# Minibinder variants against a nicotinamide-nucleotide amidohydrolase family protein

The target is a nicotinamide-nucleotide amidohydrolase family protein from Micrococcales.

Target sequence: MSEPAELVARLRATGRTVACAESLTGGLLSAAIVDVPGASDVFVGGVVAYATELKRALVGVDAHLLEERGPVDPEVAEELADRIRAVCAVDGRPADLGLATTGVAGPDPQGGKPPGLAYIGVASPRGIRSVELRVQGDRPTVRLAAVERALAEAAVELDALDSGDALDATDGLDAGDSG

Starting binder: MKIEIEIKKEKIPSARGGERVRLEEIKPPNPDYQVIISFNPKRQKDPGEVVKAFIKEVKKLKKKIEEEKQ

All structures and binding outcomes here are computational predictions, not measurements.

## Step 1: Pro13→Tyr / Ala15→Asn / Pro31→Asp / Ser38→Leu

Binder Pro13 and Pro31 graze target Arg69 and Arg134, respectively. Ala15's backbone hydrogen-bonds to target Glu75, and Ser38 bonds to target Ser130 through backbone and side chain. What does replacing all four do?

Result: The variant ranks lower than the start, which remains the incumbent. It cannot be placed reliably on the target, and no single mutation can be blamed.

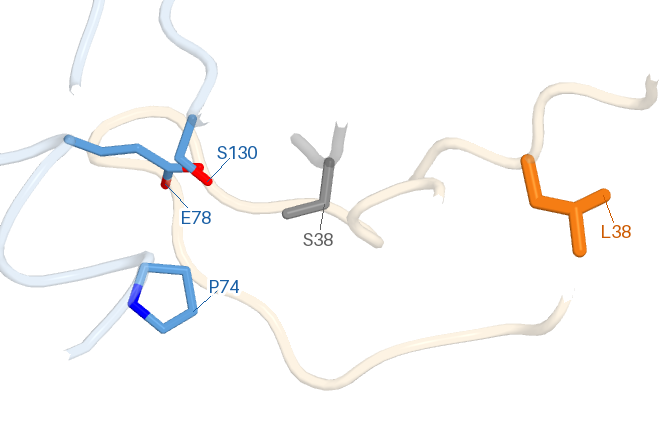
Ser38→Leu overlaid on the incumbent's pose, with the old side chain gray, the new one orange and target Pro74, Glu78 and Ser130 blue. Throughout, dashed lines are the polar contacts of just the one model drawn; the text counts only contacts that most of the models share.

## Step 2: Lys45→Met

Binder loop residue Lys45 shares a backbone hydrogen bond with target Arg126 and lies against it, although both are positive. How does neutral methionine compare?

Result: It scores below the incumbent, with no dependable binding geometry. The lysine may contribute more than the like-charge pairing costs.

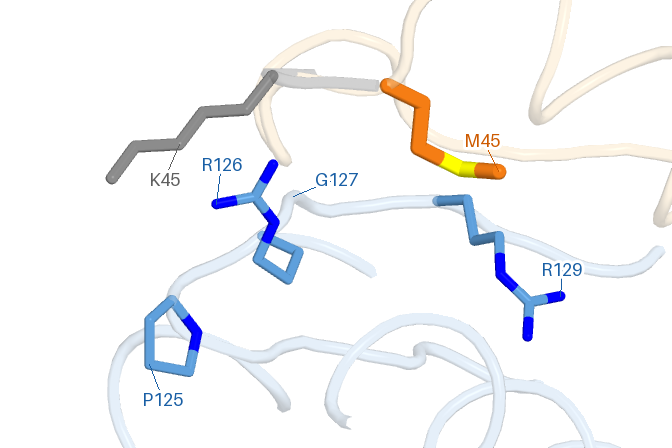
Lys45→Met overlaid on the incumbent's pose, near target Pro125, Arg126, Gly127 and Arg129.

## Step 3: Arg16→Asn

Binder loop residue Arg16 rests on target Glu79 and forms a salt bridge with it. What happens with a short amide?

Result: The modelled interaction gets stronger, and this variant becomes the incumbent. Asn16 hydrogen-bonds to Glu79. Elsewhere, binder Asp32 gains a backbone bond with target Gln136, and binder Tyr33 meets target Leu133 and Val135, so the benefit may be indirect.

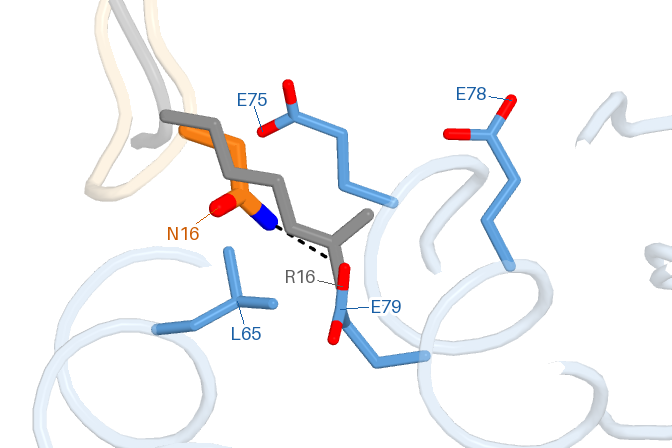
Arg16→Asn beside target Leu65, Glu75, Glu78 and Glu79.

## Step 4: Gln34→Lys

Gln34, in a binder loop, leans on target Arg134, and their backbones hydrogen-bond. How does lysine fare here?

Result: It ranks far lower, and the binder's placement becomes uncertain. Repulsion from Arg134 is a plausible cause.

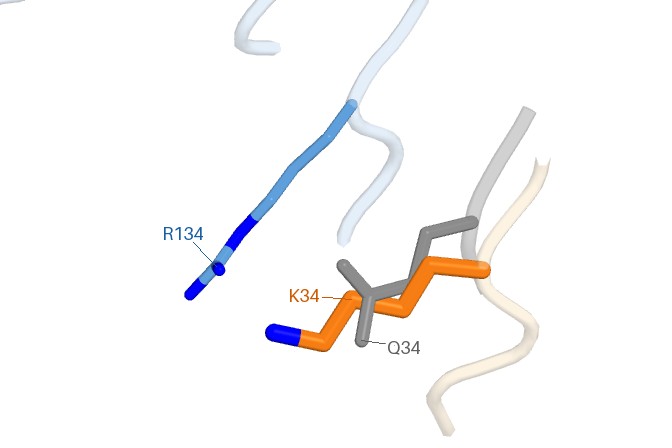
Gln34→Lys overlaid on the incumbent's pose, beside target Arg134.

## Step 5: Ile37→Trp

Ile37, on the binder's third strand, sits against target Val131. What follows from a much larger, aromatic side chain?

Result: The variant scores far above the incumbent and replaces it. Trp37 contacts target Arg129, Val131, Glu153 and Val156, and hydrogen-bonds to Glu153. The binder shifts, and its Asp32 leaves target Gln136. The broad indole ring probably fills space between the target's strand and helix while offering a hydrogen-bond donor that isoleucine lacks.

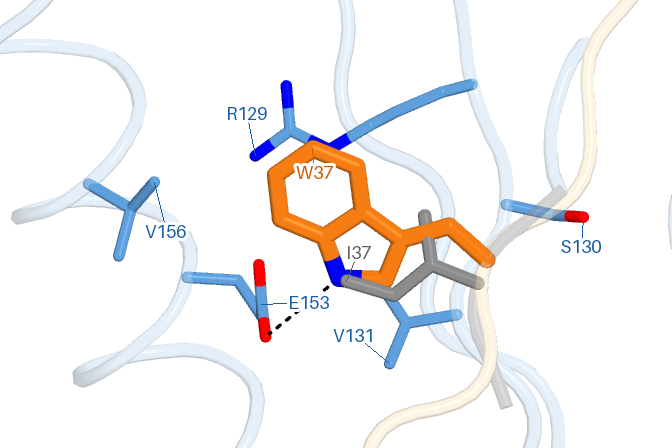
Ile37→Trp among target Arg129, Ser130, Val131, Glu153 and Val156.

## Step 6: Asn16→Arg / Asp32→Lys / Tyr33→Glu / Glu57→Gly

Binder Asn16 hydrogen-bonds to target Glu79, while loop residues Asp32 and Tyr33 now lack lasting target contacts. Glu57, on the binder's helix, touches target Val156 and lies near the similarly charged Glu153. Where does this combination rank?

Result: It ranks higher, and all four mutations carry forward. Arg16 regains its salt bridge, Lys32 and Gly57 only brush the target, and Glu33 makes no stable contact. Binder Lys60 settles against target Ala155 and Asp159, though close to positive Arg10. Relieving repulsion from Glu153 may help, but no mutation is isolated, and asparagine outranked arginine when position 16 changed alone.

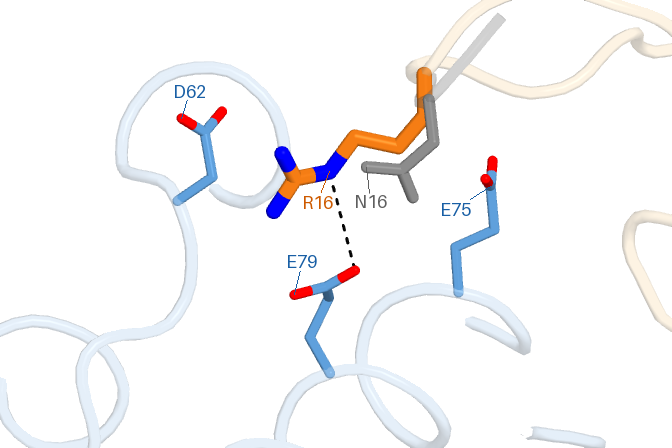
Asn16→Arg near target Asp62, Glu75 and Glu79.

## Step 7: Lys64→Tyr

Lys64, on the binder's helix, lies against target Glu3 in a salt bridge. What is the effect of tyrosine?

Result: The modelled interaction gets weaker. Tyr64 finds no lasting partner, binder Lys60 loses its packing with target Ala155 and Asp159, and binder Leu61 leaves target Ala152. The salt bridge likely anchors this stretch of helix.

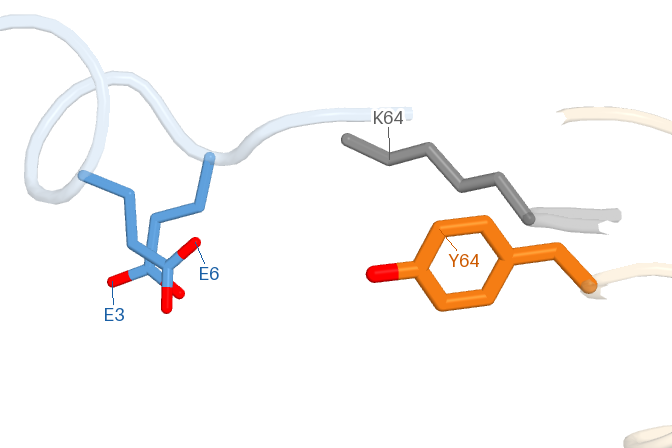
Lys64→Tyr near target Glu3 and Glu6.

## Step 8: Lys45→Arg

Binder Lys45 still rests on target Arg126, with their backbones bonded. How does a different positive residue compare?

Result: The ranking is about the same, and Lys45 stays. Arg45 keeps both contacts despite the neighboring like charge, suggesting that either long, basic side chain fits.

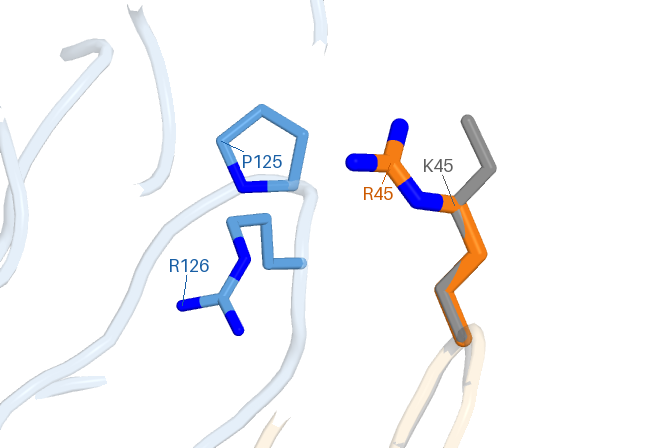
Lys45→Arg beside target Pro125 and Arg126.

## Step 9: Ser38→Asn

Ser38, on the binder's third strand, now holds target Ser130 only backbone to backbone. What does asparagine change?

Result: It scores about level with the incumbent and is not kept. Asn38 preserves the bond and reaches target Pro74, while binder Pro13 loses its backbone bond to target Arg69. Strand pairing seems to matter more here than serine's hydroxyl.

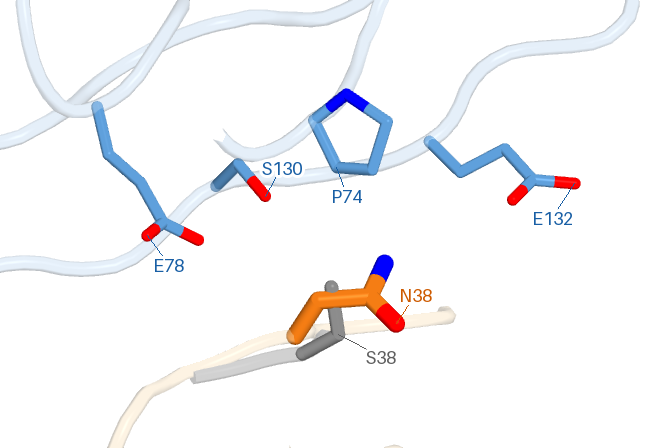
Ser38→Asn among target Pro74, Glu78, Ser130 and Glu132.

## Step 10: Arg43→Tyr

Binder loop residue Arg43 forms salt bridges with target Glu79 and Asp82, plus a backbone bond with Ile128. How does an uncharged ring fare?

Result: The modelled interaction is essentially unchanged, so Arg43 remains. Tyr43 retains the backbone bond and lies against Ile128, packing that may offset the lost salt bridges.

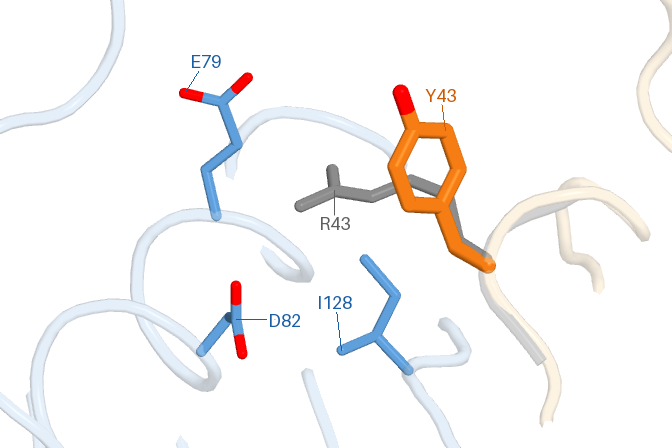
Arg43→Tyr near target Glu79, Asp82 and Ile128.

## Step 11: Ile36→Val / Ser38→Ala / Asp46→Phe / Glu49→Gln

Binder Ile36 and Ser38 pair through their backbones with target Glu132 and Ser130, and Ile36 also presses against Glu132. Binder Asp46 and Glu49 just reach target Arg126. What do these mutations do together?

Result: The variant scores far below the incumbent. Val36 and Ala38 keep the strand contacts, Phe46 and Gln49 skim target Asp168, and binder Pro13 loses its bond to target Arg69. These modest differences do not explain so large a drop.

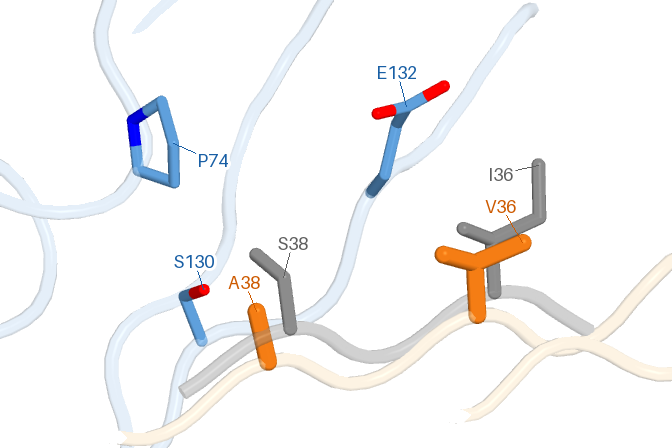
Ile36→Val / Ser38→Ala beside target Pro74, Ser130 and Glu132.

## Step 12: Lys45→Met

Binder Lys45 keeps its backbone bond and packing with target Arg126 in an incumbent that now carries Trp37. How does methionine do in this setting?

Result: It ranks far lower, with no reliable placement on the target. Since arginine is tolerated and methionine loses in both backgrounds, positive charge appears useful here, though the contacts do not show why.

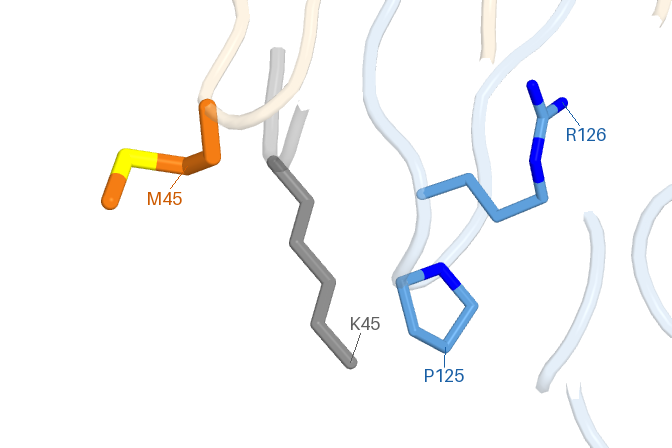
Lys45→Met overlaid on the incumbent's pose, beside target Pro125 and Arg126.

## Step 13: Ala53→Ile

Ala53, on the binder's helix, lightly contacts target Arg126, Val156 and Ala160. What comes of adding hydrophobic bulk?

Result: The rank hardly moves, and Ala53 stays. Ile53 fits against Arg126 and Ala160, so there is apparently room, but little reward for filling it.

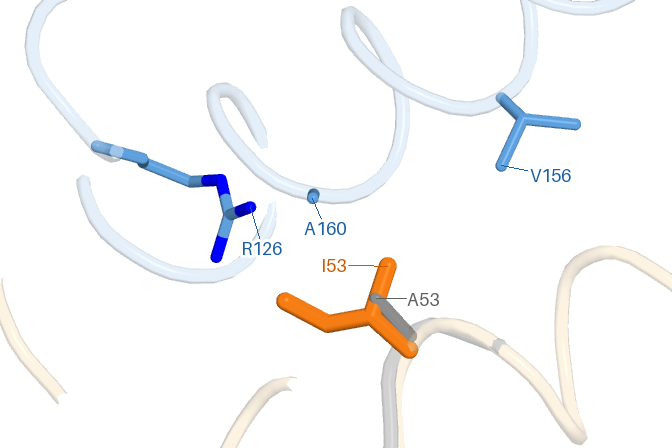
Ala53→Ile among target Arg126, Val156 and Ala160.

## Step 14: Ile12→Val / Ala15→Pro / Gln34→Ile / Arg43→Val

In the binder's loops, Ile12 grazes target Arg69, Gln34 now grazes target Arg149, and Ala15's backbone bonds to target Glu75. Arg43 engages target Glu79, Asp82 and Ile128. How does this set compare?

Result: The modelled interaction gets much weaker. Val12 changes little, and Ile34 engages target Arg134. Pro15 trades the Glu75 bond for contact with target Asp62 and Leu65, as proline has no backbone NH to donate. Val43 touches Ile128 but loses the salt bridges and backbone bond. These polar losses may contribute, but their effects cannot be separated.

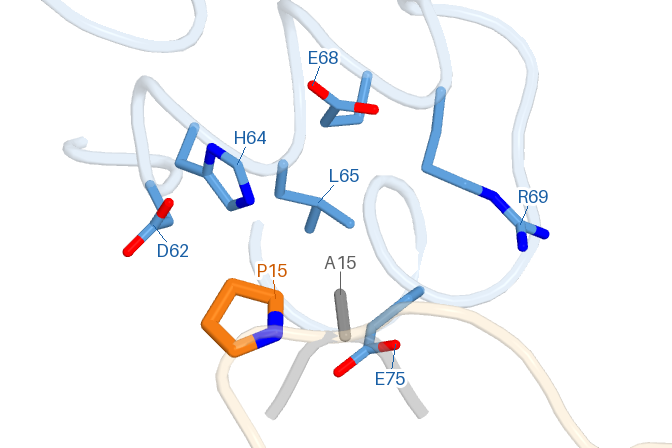
Ala15→Pro near target Asp62, Leu65, Arg69 and Glu75.

## Step 15: Ile12→Trp

Binder loop residue Ile12 makes only glancing contact with target Arg69. What does tryptophan do here?

Result: It scores below the incumbent. Trp12 covers target Arg69, Pro74 and Glu75 and hydrogen-bonds to Glu75, but that glutamate loses its bond to binder Ala15 and its salt bridge with binder Arg20. The ring probably displaces a more valuable polar network.

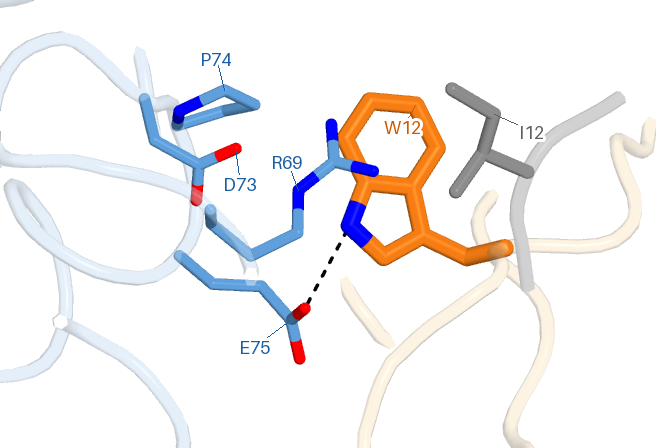
Ile12→Trp beside target Arg69, Asp73, Pro74 and Glu75.

## What this target wants from a binder

The best design is the variant from step 6, which ranks far higher than the start. It carries Asp32→Lys / Tyr33→Glu / Ile37→Trp / Glu57→Gly, with position 16 back at arginine, and its interface is predicted with confidence.

Final binder: MKIEIEIKKEKIPSARGGERVRLEEIKPPNPKEQVIWSFNPKRQKDPGEVVKAFIKGVKKLKKKIEEEKQ

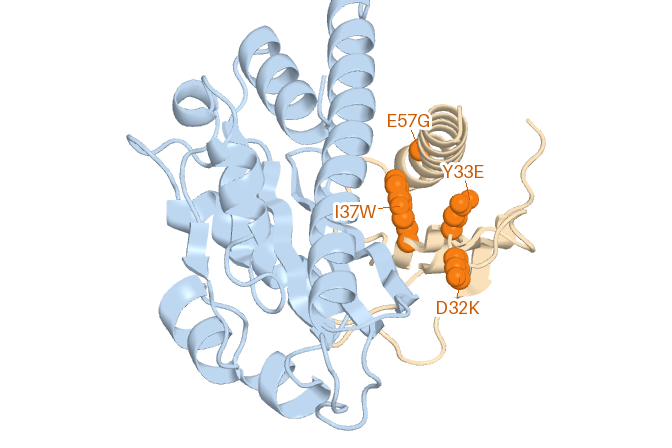
The final complex, with the target pale blue, the binder pale orange and side chains that differ from the start as orange spheres.

The predictions favor backbone pairing from binder positions 36, 38, 43 and 45 to target Glu132, Ser130, Ile128 and Arg126, respectively. Position 38 tolerates asparagine and 43 tolerates tyrosine, while 45 prefers lysine or arginine. The clearest gain is tryptophan at 37, a large hydrogen-bond donor spanning the target's strand and helix.

Around this core, the models favor basic binder residues facing target acids: Arg20 with Glu75 and Glu78, Arg22 with Glu132, Lys60 with Asp159, and Lys64 with Glu3. Either asparagine or arginine at 16 can engage target Glu79, and binder Leu61 adds hydrophobic contact with target Ala152 and Val156.

The predictions disfavor methionine at 45, lysine at 34, tyrosine at 64, and bulk at 12 that disturbs the bonds around target Glu75.